An antibody Fv against a Marinobacterium MSMEG_0570 family protein

The binder covers a surface where the end of one helix runs through a short loop into the next helix, beside neighbouring strands and the start of the chain. The target is a Marinobacterium protein of the MSMEG_0570 family, possibly just one domain of it. All structures and binding changes here are computed predictions, not measurements.

Target sequence: MPAINFNVRWPDGSEDSCYSPSTVVRDHFKTGDTMPLAEFVSKAEVALDSASQRVEQKFGYACSSSMDQLAVIKAKAARFEASEHPEIEITHIS

Starting Fv: VH: QVQLQESGPGLVAPSQSLSITCTVSGFSLTSRAVNWVRQPPGKGLEWLGMIALDGDAYYNSALKSRLSISKDNSKSQVFLKMNSLHTDDTARYYCARPEHEGLAYWGQGTTLTVSS VL: DIVLTQSPASLSASVGETVTITCRASGNIYKLLAWYQQKQGKSPQLLVYSASNLADGVPSRFSGSGSGTQYSLKINSLQPEDFGSYYCQHMKTPPFTFGGGTKLEIK

A model of the two together, with the target as the first chain:
Amino acid sequence: MPAINFNVRWPDGSEDSCYSPSTVVRDHFKTGDTMPLAEFVSKAEVALDSASQRVEQKFGYACSSSMDQLAVIKAKAARFEASEHPEIEITHIS
Amino acid sequence: QVQLQESGPGLVAPSQSLSITCTVSGFSLTSRAVNWVRQPPGKGLEWLGMIALDGDAYYNSALKSRLSISKDNSKSQVFLKMNSLHTDDTARYYCARPEHEGLAYWGQGTTLTVSS
Amino acid sequence: DIVLTQSPASLSASVGETVTITCRASGNIYKLLAWYQQKQGKSPQLLVYSASNLADGVPSRFSGSGSGTQYSLKINSLQPEDFGSYYCQHMKTPPFTFGGGTKLEIK
């Protein structure tokens, strides 16, 4: 079961490489996508929860790194809650 | 109570095949993967492979051509087979089960000696 | 495959000392690292999973830490029962390889 990364550009121009334990993330994002911050956080939660469920269906335990990645995303997103029209770009999916 | 127990032949000649059975209780093989790990005398732990809930098996890259892992869910048994044995396959063989992202439950292991 | 390099390979320490064992991964394992203790003649026992979570029944003098490629197991106030061998293992993707081990001996 291949793990992948999805790279994002935040409203301040900073970039992160986000981990997913499953390729199911490709059902939710594609390279070049731009979206409002709230939409990104909502989609990331669904995608990373799905990825953790794929690990559990295969091996019998949830993926703690998927949940950690979601927590990191939520924490960084909170920095931009006062921004006007904050947007996220998906720059690469490996 | 979760338990795993390995059983095997003890002594095997070089070039022959190994078959070890892991019998599990306290959980279903449809709910947890089972891993195989060996330890040569005085040496470290070597991961051999695992069998997933759906029956897909994964193997140590160096040993893949000689290993086969299968299971019988209804008998609560996992099987490790290894062909073309060498004397350096002499080791204690364990089966183990995860609880979280770690192997929380181990059998006591069974010793295999490969000797002519 | 991910290769785990443990250091030191062996270590001597006295009861009451604090020791640290390290595990370096050849690639990012995203905190998917477990630590095991093995006493001579016994099966391994899980100490830590997911880099920093103590397994059930493990004394609080054990702690794990790290991220990325660098991980550590710390044992505060060593007790006589802590001497033995220690192994790290990654759980990122099969093959779930082990480190080479660290033997902790009483000084």

HC and LC mark the binder's heavy and light chains, each numbered sequentially; residues without a chain label belong to the target.

At the start, HC D54 and D56 form salt bridges with K58 at the helix end. Its neighbour F59 lies against HC A33, M50, A52 and L53 and LC P94 and F96. HC P98 and E101 meet the loop at Y61, while the light chain reaches S64 and S65 in the next helix and N5 and Y19 on the strands. Each trial is built on the best design so far and compared with it.

1. Does LC T93D improve or worsen predicted binding? It improves it. The threonine, in CDR-L3, only grazes M1, and the aspartate only grazes P2 and A3. An acid may suit the nearby amino terminus, but such faint contacts do not explain the gain. The change is carried forward.

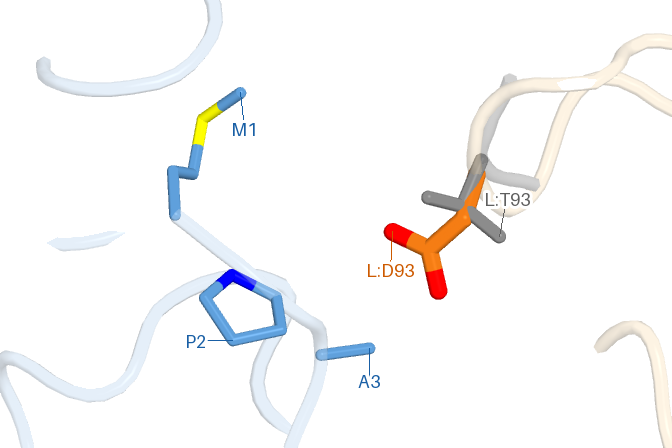
LC T93D beside target M1, P2 and A3, with the old side chain gray, the new one orange and target residues blue. Here and below, any dashes link polar atoms that lie close in one sampled model; some don't hold up in repeat predictions, and the text doesn't count them.

2. Does HC E101L make a better or a worse binder? A far worse one is predicted, with no reliable pose. The glutamate in CDR-H3 rests against Y61, C63 and S64 and hydrogen-bonds to the side chain and backbone of S64. Leucine cannot make those bonds, which probably anchor this loop.

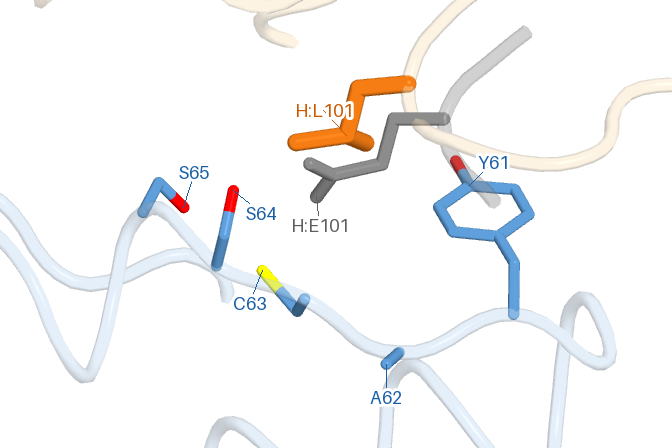
HC E101L with target residues Y61 through S65.

3. Is HC A33G + A52L + D56S + H100S neutral for binding? No, it is predicted to be very detrimental, and the complex cannot be placed with confidence. The changes trim HC A33 where it meets F59, add bulk against K58 and F59, remove an acid paired with K58 and replace a histidine that brushes Y61. No single change can be blamed.

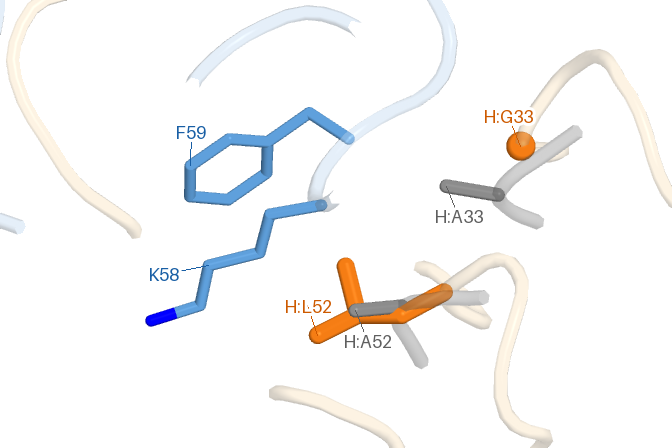
HC A52L and A33G with target K58 and F59.

4. Would I regret ordering HC E101G + LC Y30R + M91D + P94V? Probably; predicted binding gets much worse, and no dependable pose emerges. Glycine removes the side chain bonded to S64, and arginine replaces the ring that lies on Y19 and bonds to N5. LC M91, marginal near Y61, becomes charged, and LC P94 against F59 is replaced. Losing the glutamate may be enough, given trial 2.

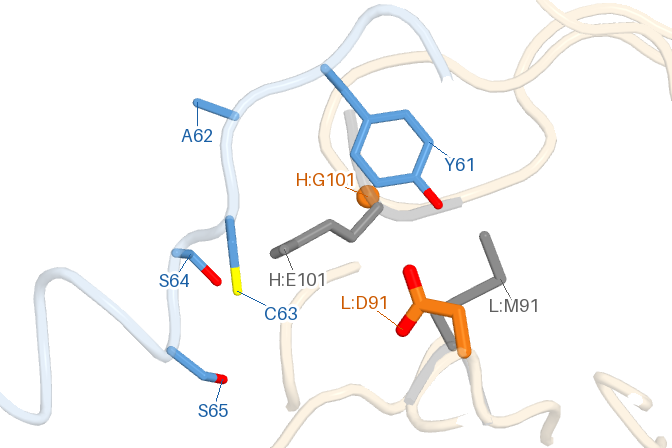
HC E101G and LC M91D, laid onto the earlier design's pose, with target Y61 through S65.

5. Would HC L53P + LC L32M leave binding unaffected? No, predicted binding drops steeply, leaving the pose uncertain. HC L53 makes a backbone-to-backbone hydrogen bond with K58, and proline, lacking an amide hydrogen, could disrupt it. The methionine replaces a leucine resting on S65, and its share is unknown.

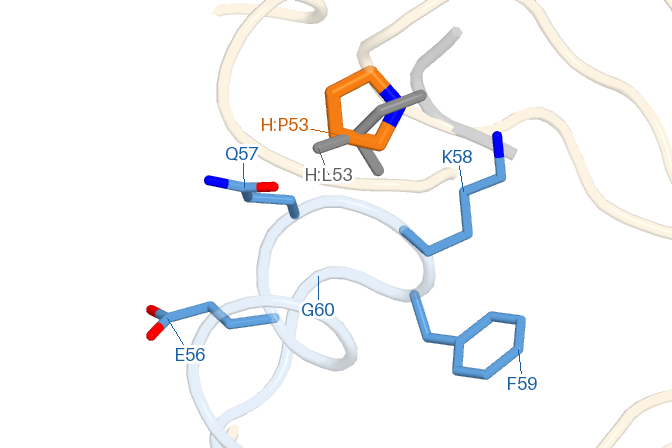
HC L53P with target residues E56 through G60.

6. Does the LC F96W variant bind more tightly than the best design so far? No, predicted binding is essentially unchanged. Both rings lie against F59, and LC M91 now settles against Y61. The site seems to have room for a larger aromatic without rewarding it, so the change is not kept here.

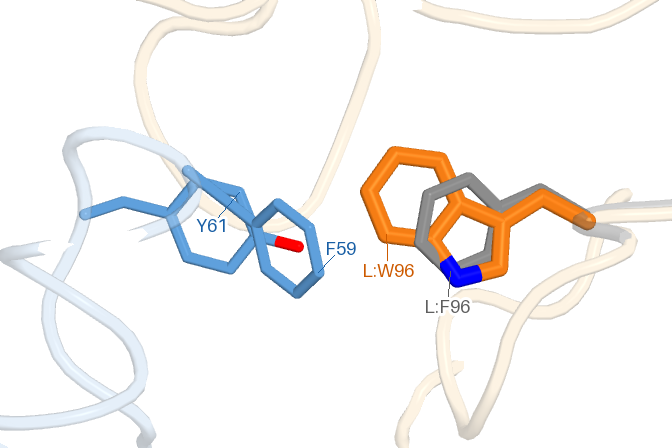
LC F96W with target F59 and Y61.

7. Does HC L53I + LC F96W improve or worsen binding? It improves it in the prediction. Isoleucine keeps the backbone bond to K58 and the packing on K58 and F59, but leaves G60. HC Y58 gains a hydrogen bond to K58, and LC M91 again meets Y61. Since the tryptophan alone is neutral, the gain points to isoleucine, by itself or with that ring's help. Both are carried forward.

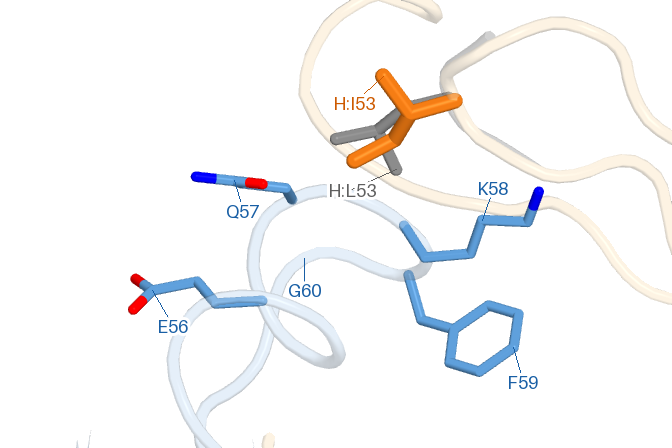
HC L53I with target residues E56 through G60.

8. Does HC A52I give a better or a worse binder? The prediction is a much worse one. Isoleucine touches K58 and F59 just as alanine does, but HC D54 loses its salt bridge and packing with K58, and HC D56 no longer packs there. The extra bulk probably pushes the acidic CDR-H2 loop away from the lysine.

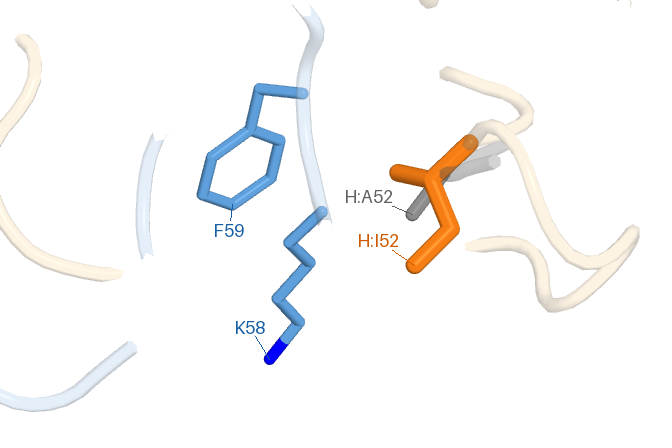
HC A52I with target K58 and F59.

9. Is HC Y58N + P98A a neutral change? No, it is predicted to be detrimental. The shorter asparagine gives up the tyrosine's packing and hydrogen bond with K58, while alanine still meets Y61 as proline does. LC K92 gains contact with Y19, and LC Y30 loses its backbone bond to S65. The missing tyrosine is a plausible cause, though it is not tested alone.

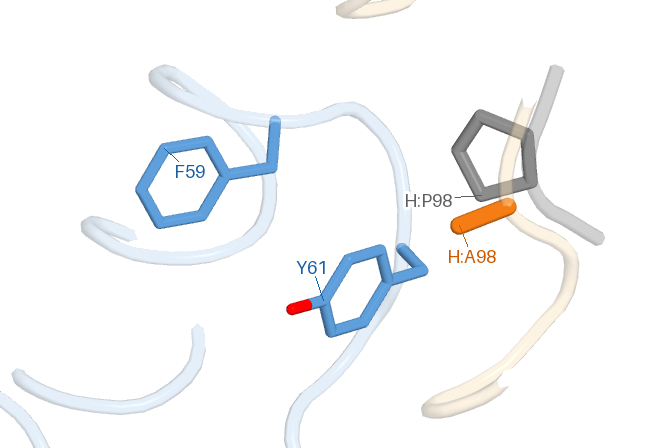
HC P98A with target F59 and Y61.

10. Is HC A52L + H100S + E101L + LC M91Y an order I would regret? Probably, as predicted binding falls sharply and no trustworthy pose remains. The set enlarges HC A52 beside K58 and removes the glutamate's bonds to S64, echoing trials 8 and 2. The effects of replacing HC H100 and LC M91, both near Y61, cannot be separated out.

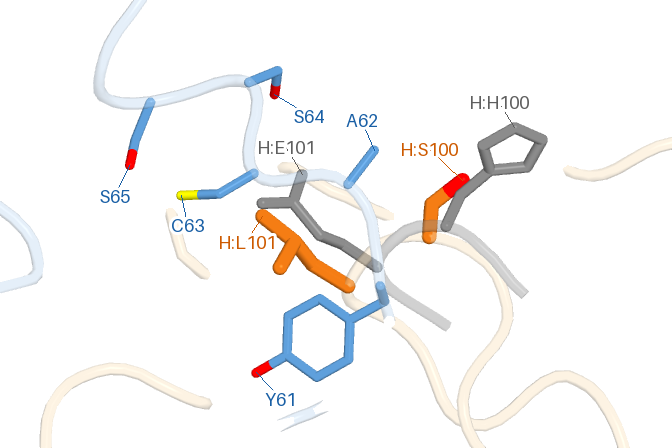
HC E101L and H100S with target Y61 through S65.

11. Is it true that HC I53S + D54Y + LC L32P + S50G leaves binding unaffected? No, binding is expected to drop. The binder takes a different pose: HC S53 bonds to E81, and HC Y54 lies on A38, V41, A77 and E81, bonding to the backbones of K74 and A78. These positions no longer hold K58, and the new light-chain residues lose touch with S64 and S65. The new contacts apparently do not repay those lost.

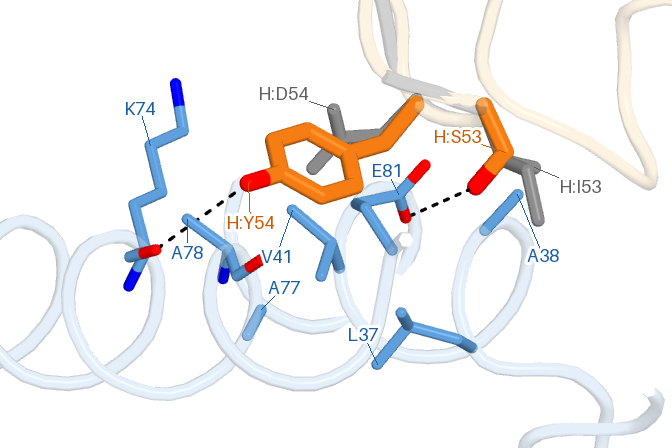
HC D54Y and I53S, with the earlier binder laid onto the variant's pose, near target A38, V41, K74, A77, A78 and E81.

12. Does LC L32R bind more tightly than the best design so far? No, predicted binding is far weaker. Where leucine rests on S65, arginine also reaches C63 and hydrogen-bonds to Y19 and Y61. However, HC E101 loses its packing on S64 and its bond to that backbone. The long, charged side chain seems to disturb a more valuable interaction than any it adds.

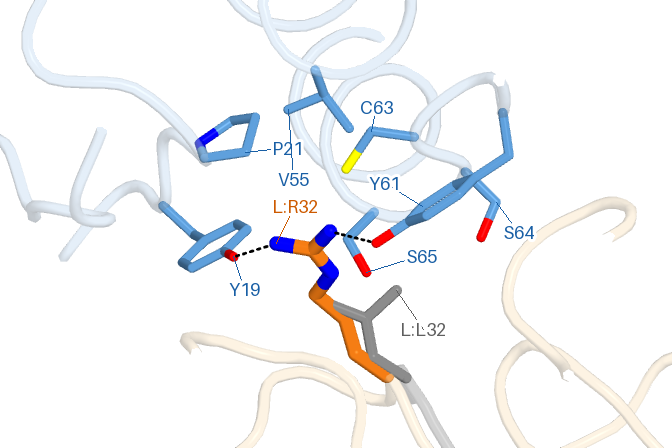
LC L32R with target Y19, Y61, C63, S64 and S65.

13. Does HC P98Q + LC Y30H improve or worsen predicted binding? It worsens it greatly. Glutamine still meets Y61, and histidine keeps the bond to N5 and contact with Y19, adding S17 but losing the backbone bond to S65. HC E101 and LC K92 gain contacts, while HC Y58 loses its bond to K58 and LC M91 leaves Y61. This reshuffling does not clearly explain so large a drop.

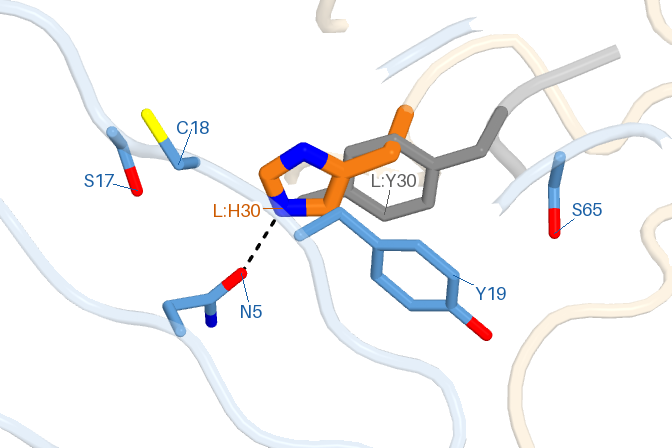
LC Y30H with target N5, S17, Y19 and S65.

14. Does HC S31G + E101F + LC P94T + W96Q make the binder better or worse? Far worse, by prediction. Phenylalanine keeps the glutamate's packing on Y61 and C63 but cannot bond to S64, and glutamine abandons the tryptophan's contact with F59. HC S31 and LC P94 are only peripheral beforehand. Bonds from HC Y58, LC Y30 and LC D93 also disappear. The lost glutamate and aromatic ring are the likely causes.

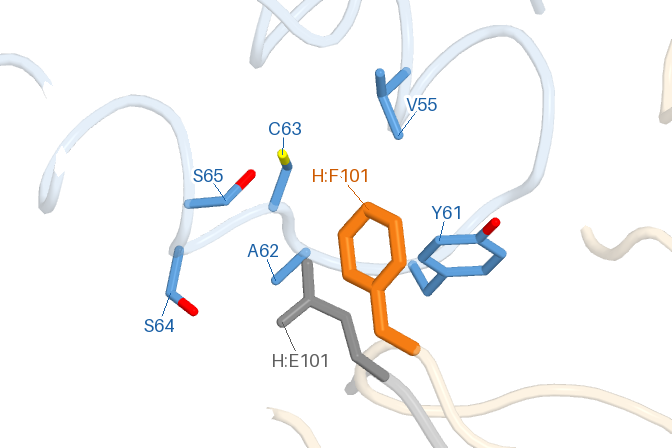
HC E101F with target V55 and Y61 through S65.

15. Is HC R32V + LC K31N + L32Q + S50Y neutral for binding? No, it is predicted to be beneficial. Tyrosine replaces a serine bonded to S64, spreading over S64, S65 and D68 and hydrogen-bonding to D68 and the S65 backbone. Glutamine stays on S65 and adds a bond to Y19. Valine gives up the arginine's bond to G60, and asparagine drops a faint contact with D68. Better coverage of this polar patch probably outweighs the losses, and all four changes are carried forward.

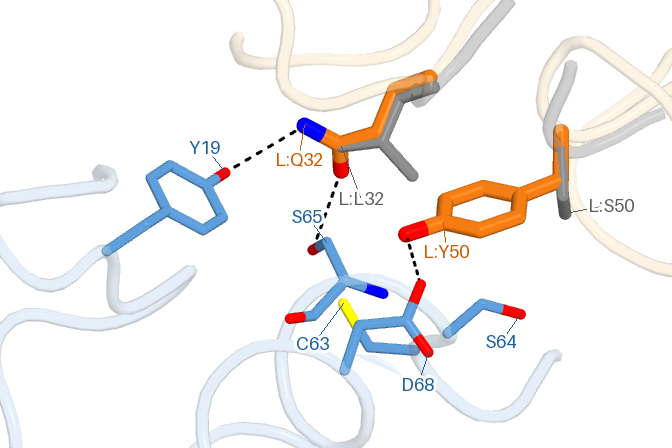
LC S50Y and L32Q with target Y19, C63, S64, S65 and D68.

16. Would I regret ordering HC V32I + D54S + P98S + H100R? Probably; predicted binding gets worse. Isoleucine gains packing on G60, and little changes at Y61. But HC S54 loses K58, HC D56 lets go of it too, and LC Y50 loses its bond to the S65 backbone. Leaving the lysine without its salt bridges is the likeliest cost.

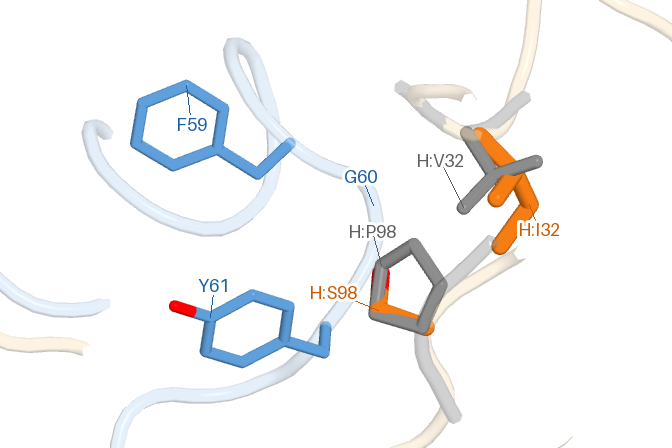
HC P98S and V32I with target F59, G60 and Y61.

17. Would HC I53L + LC Y50S leave binding as it is? No, it is expected to drop. Leucine adds contact with Q57 and G60, yet HC Y58 loses the bond to K58 that appears in trial 7. Serine barely reaches S64, uncovering S65 and D68. Either reversal could contribute.

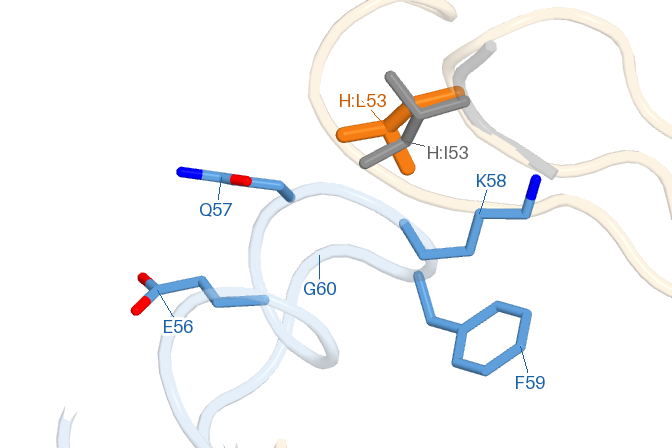
HC I53L with target residues E56 through G60.

18. Does LC Q32L bind more tightly than the best design so far? No, predicted binding is weaker. Leucine cannot hydrogen-bond to Y19 and only skims Y19 and S65, while LC Y50 loses its bond to the S65 backbone. This isolates a contribution from glutamine, whose neutral amide seems to suit the polar patch and support the tyrosine.

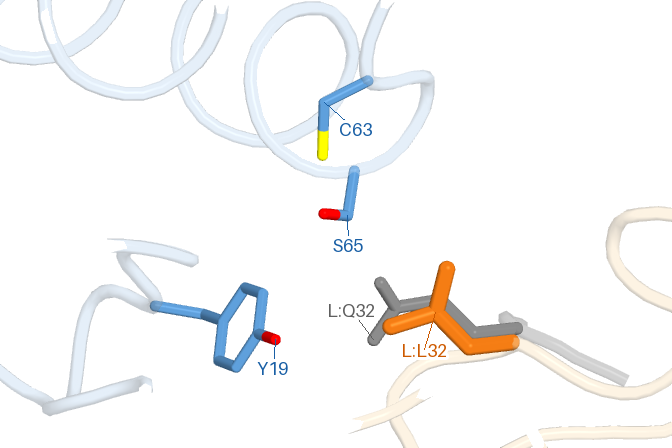
LC Q32L with target Y19, C63 and S65.

The best design overall comes from trial 15 and carries HC R32V + L53I + LC K31N + L32Q + S50Y + T93D + F96W. It is predicted to bind far better than the start, with a confidently modelled interface.

Final Fv: VH: QVQLQESGPGLVAPSQSLSITCTVSGFSLTSVAVNWVRQPPGKGLEWLGMIAIDGDAYYNSALKSRLSISKDNSKSQVFLKMNSLHTDDTARYYCARPEHEGLAYWGQGTTLTVSS VL: DIVLTQSPASLSASVGETVTITCRASGNIYNQLAWYQQKQGKSPQLLVYYASNLADGVPSRFSGSGSGTQYSLKINSLQPEDFGSYYCQHMKDPPWTFGGGTKLEIK

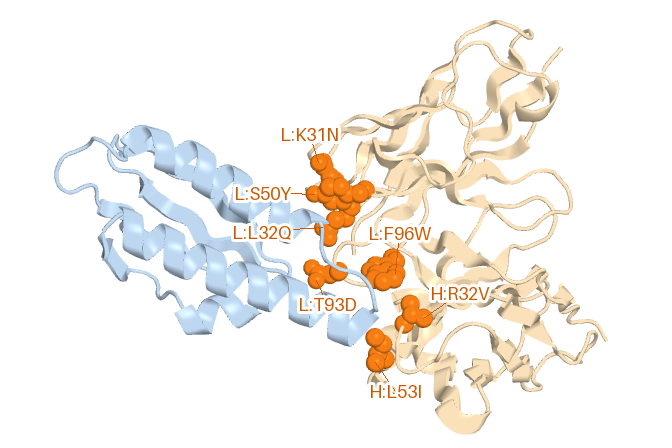
The final complex, with the target pale blue, the binder pale orange and side chains that differ from the start as orange spheres.

The predictions favor a close grip on K58 and F59: acids at HC 54 and 56, tyrosine at HC 58, a small alanine at HC 52, and isoleucine at HC 53 with its backbone bond intact. An aromatic ring at LC 96 suits F59. At Y61 and S64 they favor glutamate at HC 101, where every variant with a replacement fares far worse.

Across Y19, S65 and D68, they favor neutral side chains that both pack and hydrogen-bond: tyrosine at LC 30, glutamine at LC 32 and tyrosine at LC 50. Aspartate at LC 93 helps at the edge, bonding to the A3 backbone in the final model. They disfavor bulk at HC 52, arginine at LC 32, and added contacts that come at the expense of the hold on K58 or S64.